Scientist: The target is an exonuclease: MSKENYKFRCRASALGKIMGVRGLGKTGQGYVEEWLKEQIYGVRKEFTSKYTDKGNTNEDIAIDMAAASINEPMLLKNDEWFENDYIHGTPDVVLPKMIIDVKCSWDAFSFPLFEKDLPNKDYYWQLQAYMWLTGKSKGKVVYCLTETDHDNPQYKGVPNEKKVKVFDVAYDESAIEKIKERVNECNEYLKQLTNGN

The starting nanobody, numbered sequentially along the chain, is: EVQLVESGGGLVQPGRSLTLSCAASGFTIRYHLMGWYRQAPGKQRELVAAITLDITYYADSVKGRFTISRDNAKNSIYLQMNSLRPEDTALYYCAALSRKERVIYWGQGTQVTVSS

In silico complex, binder last:
Amino acid sequence: MSKENYKFRCRASALGKIMGVRGLGKTGQGYVEEWLKEQIYGVRKEFTSKYTDKGNTNEDIAIDMAAASINEPMLLKNDEWFENDYIHGTPDVVLPKMIIDVKCSWDAFSFPLFEKDLPNKDYYWQLQAYMWLTGKSKGKVVYCLTETDHDNPQYKGVPNEKKVKVFDVAYDESAIEKIKERVNECNEYLKQLTNGN
Amino acid sequence: EVQLVESGGGLVQPGRSLTLSCAASGFTIRYHLMGWYRQAPGKQRELVAAITLDITYYADSVKGRFTISRDNAKNSIYLQMNSLRPEDTALYYCAALSRKERVIYWGQGTQVTVSS
């Protein structure tokens, strides 16, 4: 098999790993190396953390909360895979005019109640990627504060505006150009890794 | 078989109150988004209220007047409708969202008529 068969495309949810301000960096190189190992060995690295089962159940609840907060409570989660030559992903919610990405906060202290701007740049890149993949010019990152133990609710009676936080993000063509440039850098690094094989 | 059965509708005068009930069977409502929708003649079905384990939501037109609640032990949800107005006249539906099956279950509806 020739080394030209390896073409890196970044998962939208992992763009934060390659979009470091100073360039690809150690984190981005490590992500490309991890991706290449998956190709070489024919395996998939499953992200599994102690929060995965909580995250999956709470993601559905969080989507319900986010959908209701925009008066679309019967909004179904998107399952469609989107891709182009640079990136791929599965946005949580695809509407005719926008996309929504829903984040389940771990607890009250990780919930961005007082943030005026989207606090996580990784989610900015992810949302730009989703808007690019879907052709939407608007997006939202919605943080939801869900219960840890639904039998012993901690937040019952707390107003909705203190359990759901919305950040609006507009499509930014310059961000897309930066993503393309960085994915090209990833592929140049990939060629260095496969040189002489 | 999943069923949602609404009850408690009727004819009432403006300013009065009604309580709607929805009994669910064939599934446990605990982890489902449950809601009340209404449809007036010639209009689209619209959200009135929704409830999850974590939050409640209300349409702006009913906020402060209507209260959604749930009783997991009775597998039921309720809509307390206070200070009723003629524009609240509609067929009211109970709804349940199943994200696993990717479907919305609907009840048959219960008529609420607020005489002007």

Colleague: All the structures and binding outcomes here come from computation, not measurement.

Scientist: What does Leu33Met/Thr52Ile do for the binder?

Colleague: Computed binding goes up, and this variant becomes the parent sequence. In CDR1, Met33 lies against the target's Asp64, Pro73 and Met74, as leucine does. In CDR2, Ile52 packs against target Asp64, which threonine only grazes. A snugger fit may help, but the whole pose shifts, making and breaking contacts elsewhere, and neither substitution can take the credit alone.

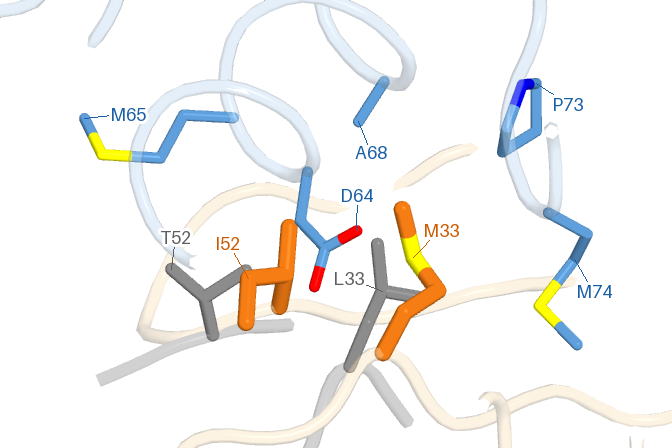
Leu33Met/Thr52Ile, with old side chains gray, new ones orange, and target Asp64, Met65, Pro73 and Met74 blue. Here and below, any dashes link polar atoms that lie close in one sampled model; the description keeps to bonds found in a majority of the models.

Scientist: What about Met33Gly/Arg102Val?

Colleague: It ranks far lower, with no reliable bound pose. Glycine removes the Met33 side chain and its packing, while valine in CDR3 cannot reproduce the salt bridge from Arg102 to target Asp79. Either loss, or both, could be responsible.

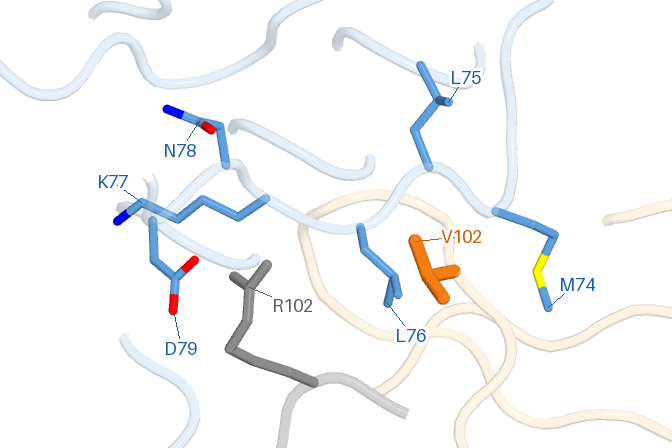
Arg102Val overlaid on the parent's pose, near target Lys77 and Asp79.

Scientist: And Phe27Tyr/Thr28Ser?

Colleague: The rank is about the same, so the parent sequence stays. Neither CDR1 position touches the target steadily, before or after, although binder Ile104 loses contact with target Met74.

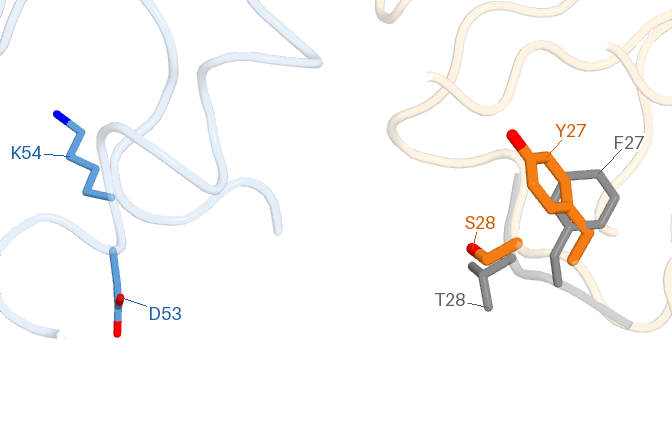
Phe27Tyr/Thr28Ser with target Asp53 and Lys54.

Scientist: How does Arg99Leu/Arg102Lys fare in CDR3?

Colleague: It is a predicted gain, and both substitutions carry forward. Leu99 gives up arginine's salt bridge to target Asp64 and hydrogen bond to the target's Leu75 backbone, but packs against target Leu76 and Lys77 as well as Asp60 and Ile63. Lys102 keeps the salt bridge to target Asp79. The added packing may outweigh the lost polar contacts, though the two substitutions' effects cannot be separated.

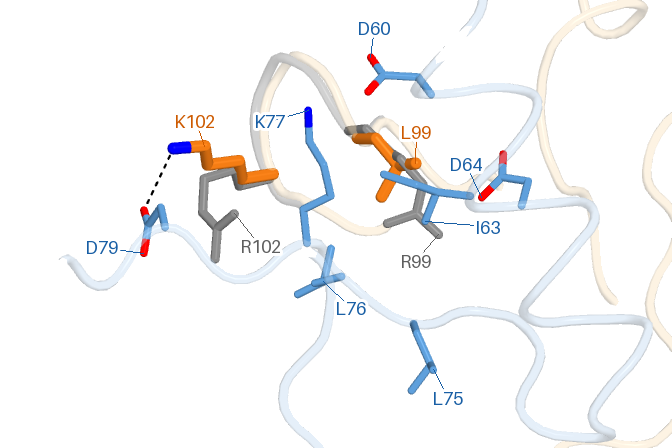
Arg99Leu/Arg102Lys with target Asp60, Asp64, Leu76, Lys77 and Asp79.

Scientist: What happens with Tyr31His in CDR1?

Colleague: Computed binding holds level, and tyrosine stays. Histidine loses the hydrogen bonds to target Asn56 and Asp151 but still rests against target Ile61 and His150, which suggests a smaller ring is enough.

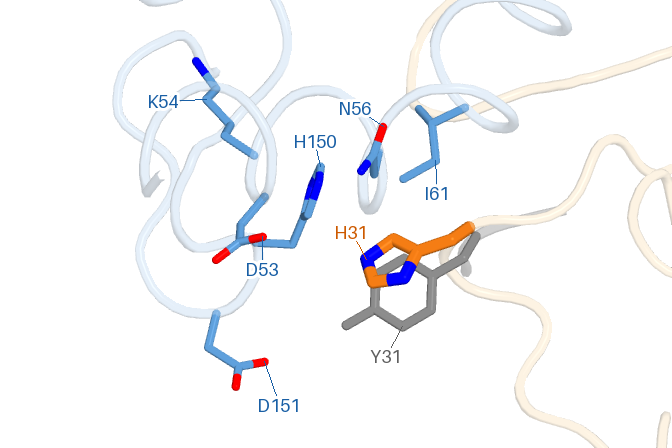
Tyr31His with target Asn56, Ile61, His150 and Asp151.

Scientist: And Leu53Tyr/Asp54Ser in CDR2?

Colleague: That variant ranks lower and is set aside. Tyr53 keeps leucine's contact with target Met65 and also reaches target Ile61 and His150. Ser54 hydrogen-bonds to target Asn160 but lacks aspartate's salt bridge to target Lys163. Losing that charge pair may cost more than the new contacts repay, though tyrosine could also be at fault.

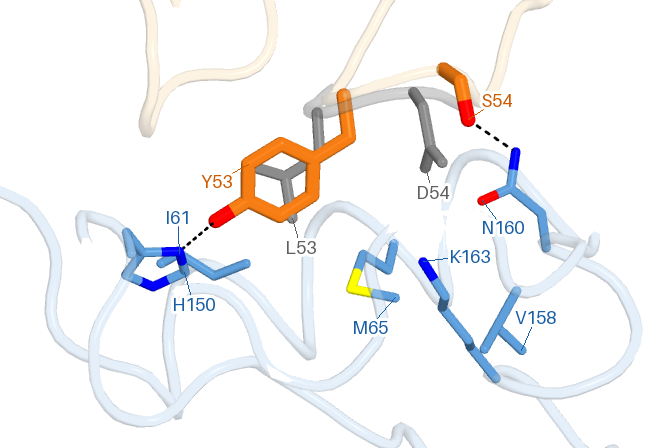
Leu53Tyr/Asp54Ser with target Ile61, Met65, His150, Asn160 and Lys163.

Scientist: What does Met33Trp/Leu99Tyr give?

Colleague: A large predicted loss, and the binder cannot be placed with confidence. In the parent sequence, Met33 and Leu99 both sit between the target's helix around Asp64 and its loop from Pro73 to Lys77. Bulky, rigid rings may not fit there, at one position or both.

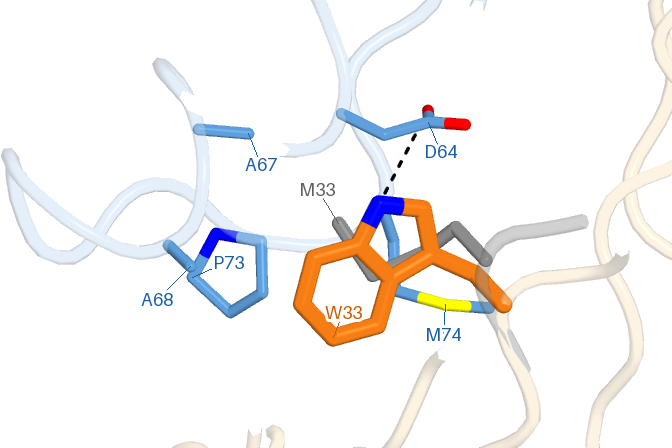
Met33Trp with target Asp64, Ala68, Pro73 and Met74.

Scientist: How about Leu99Gln?

Colleague: It ranks higher and becomes the parent sequence. Glutamine retains leucine's packing against target Asp60, Leu76 and Lys77, and adds hydrogen bonds to target Asp64 and the backbone of target Leu75 and Lys77. Its slender side chain ends in an amide that both donates and accepts hydrogen bonds, which probably suits a site lined by acidic groups and exposed backbone.

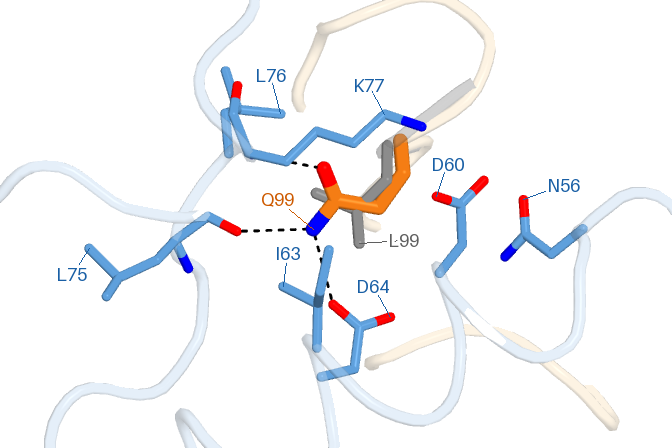
Leu99Gln with target Asp60, Asp64, Leu75, Leu76 and Lys77.

Scientist: What follows from Leu97Tyr/Lys102Gln?

Colleague: Computed binding goes down sharply. In CDR3, Leu97 nestles against target Met74, Leu75 and Leu76, whereas tyrosine only skims them. Gln102 keeps a hydrogen bond to the target's Lys77 backbone but, being neutral, forms no salt bridge with target Asp79. Poorer hydrophobic packing and the missing charge are both plausible causes.

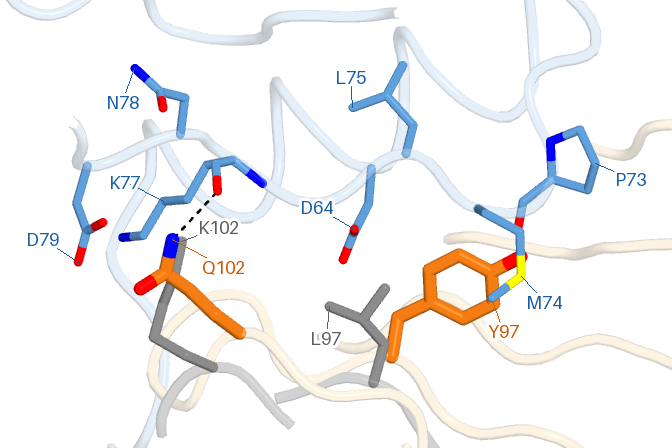
Leu97Tyr/Lys102Gln with target Met74, Leu75, Lys77 and Asp79.

Scientist: And Lys102Glu?

Colleague: This variant ranks far lower and has no dependable pose. Lysine pairs with target Asp79, so glutamate would put like charges side by side. That likely repulsion fits the other variants here: those with arginine or lysine hold up, while those containing valine or glutamine fall.

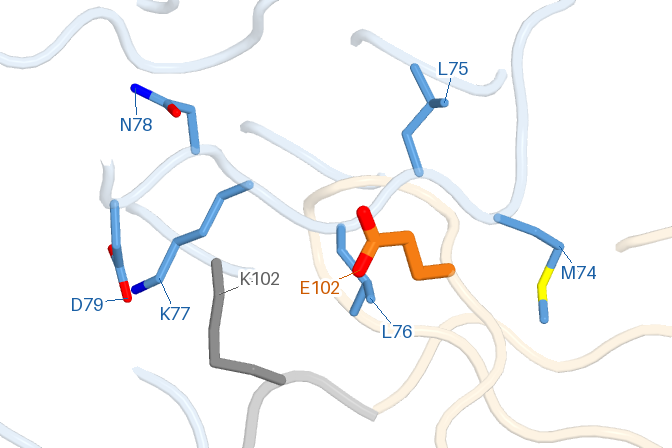
Lys102Glu overlaid on the parent's pose, near target Lys77 and Asp79.

Scientist: What is the effect of His32Leu in CDR1?

Colleague: Computed binding is essentially unchanged, so histidine stays. It only brushes target Lys54 and Asn56, and leucine makes similarly faint contact with the latter.

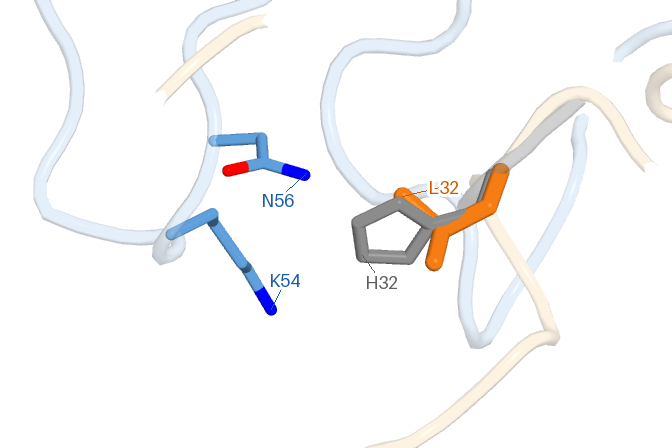
His32Leu with target Lys54 and Asn56.

Scientist: And Val103Leu in CDR3?

Colleague: It ranks alongside the parent sequence and is not kept. Either side chain scarcely reaches target Leu76, so the extra carbon seems to find little to do.

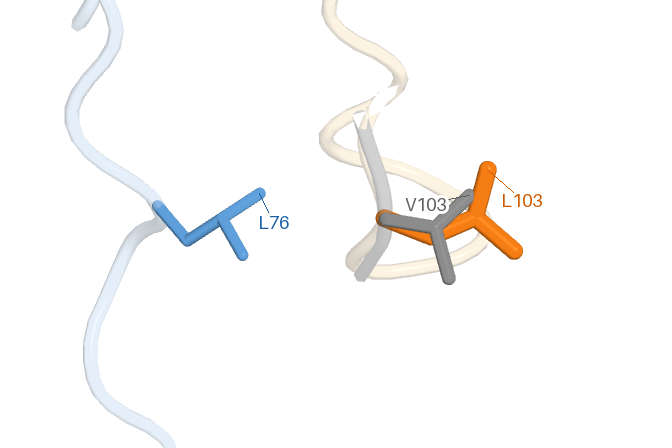
Val103Leu with target Leu76.

Scientist: How does Leu53Ile compare?

Colleague: There is no real predicted gain or loss, and leucine remains. Packing moves from Met65 to Ile61 on the same target helix, apparently an even trade between hydrophobic partners.

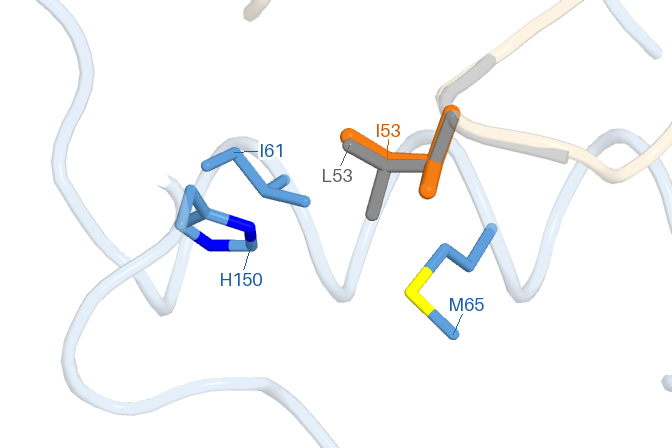
Leu53Ile with target Ile61, Met65 and His150.

Scientist: What about Asp54Glu?

Colleague: The rank holds steady, and aspartate stays. Both acids form the salt bridge to target Lys163 and hydrogen-bond through their backbone to target Asn160. Glutamate adds a hydrogen bond to the target's Gly157 backbone without evident benefit, so charge may matter more than length.

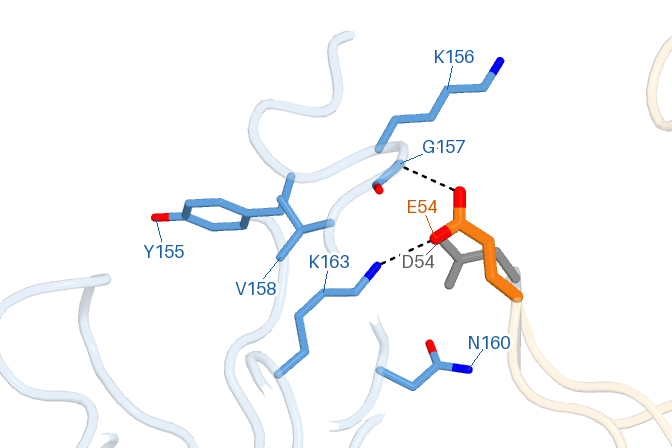
Asp54Glu with target Gly157, Asn160 and Lys163.

Scientist: What does His32Tyr do?

Colleague: Computed binding stays about where it is, as does the parent sequence. Tyrosine engages more than histidine, hydrogen-bonding to the target's Lys54 backbone and leaning on target Asn56, while binder Leu97 loses touch with target Leu75. The contacts do not clearly explain the tie.

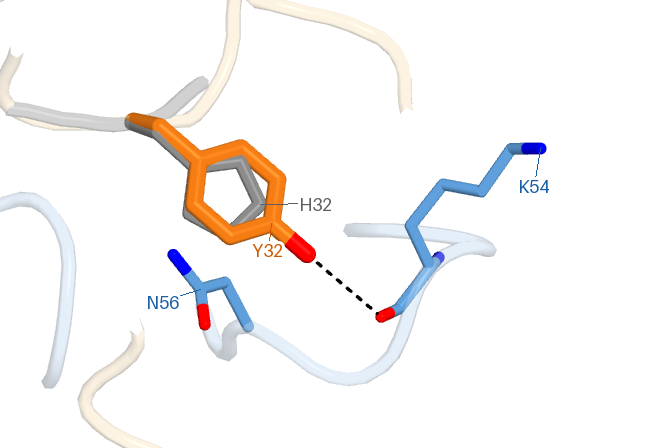
His32Tyr with target Lys54 and Asn56.

Scientist: And Arg30Lys in CDR1?

Colleague: It ranks about equally, so arginine is retained. Lysine preserves the salt bridge to target Asp151 and adds a hydrogen bond to the target's His150 backbone. Either positive side chain appears to serve.

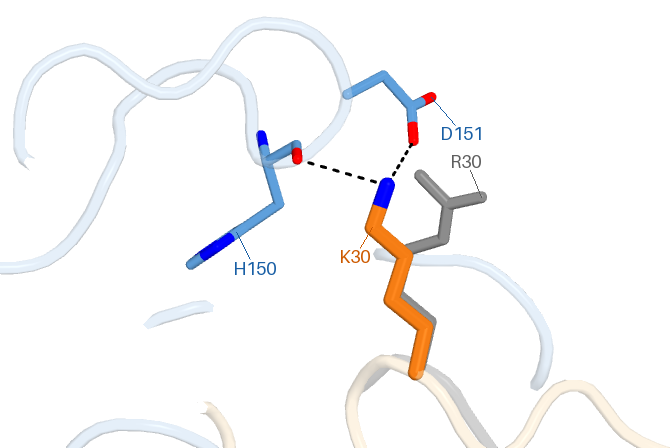
Arg30Lys with target His150 and Asp151.

Scientist: How does Lys100Tyr/Lys102Glu fare?

Colleague: The predicted loss is large, and no trustworthy pose emerges. Binder Lys100 is only in glancing contact with target Gly55, Asn56 and Asp60, whereas Lys102 holds the salt bridge to target Asp79. Lys102Glu already causes a large drop alone, so this says little about tyrosine at 100.

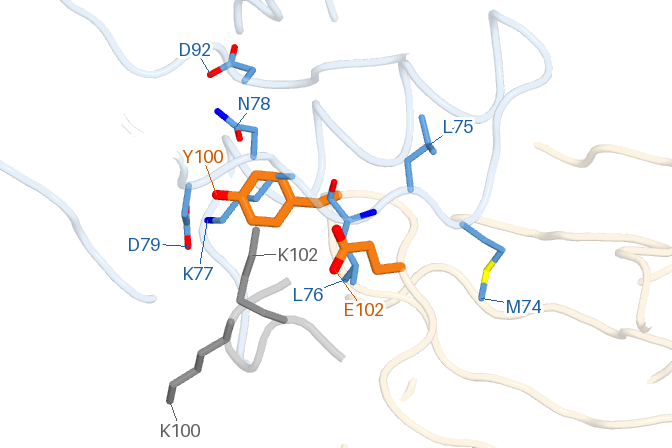
Lys100Tyr/Lys102Glu overlaid on the parent's pose, with target Lys77 and Asp79.

Scientist: Which variant ranks highest overall?

Colleague: The one carrying Leu33Met/Thr52Ile/Arg99Gln/Arg102Lys, which ranks far above the start and has a confidently predicted interface: EVQLVESGGGLVQPGRSLTLSCAASGFTIRYHMMGWYRQAPGKQRELVAAIILDITYYADSVKGRFTISRDNAKNSIYLQMNSLRPEDTALYYCAALSQKEKVIYWGQGTQVTVSS

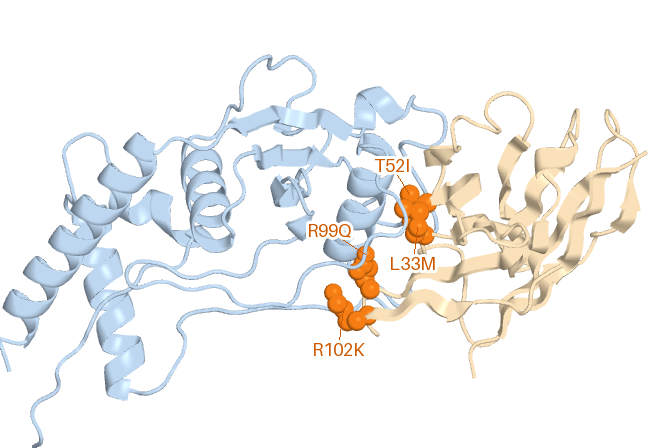
The final complex, with the target pale blue, the binder pale orange and side chains that differ from the start as orange spheres.

Scientist: So what does this target want from a binder?

Colleague: The predictions favor a binder that grips the target's helix from Asp60 to Ala68 and its loop from Pro73 to Asp79. In CDR3, that means a positive side chain at 102 facing target Asp79, glutamine at 99 bonding to both helix and loop, and leucine at 97 against the loop's hydrophobic residues. Binder Met33 and Ile52, favored as a pair, supply medium-sized nonpolar packing, while binder Tyr37, Leu47 and Ile104 surround target Met74. Either acid at binder position 54 can pair with target Lys163, and either arginine or lysine at 30 with target Asp151.

Binder positions 27, 28, 31, 32 and 103 tolerate the substitutions tried, as 53 tolerates isoleucine. The clearest thing to avoid is a negative charge at 102. On the evidence of paired substitutions only, the predictions also disfavor a neutral residue there, glycine at 33, large aromatic rings at 33, 97 or 99, and tyrosine at 53 combined with loss of the acid at 54.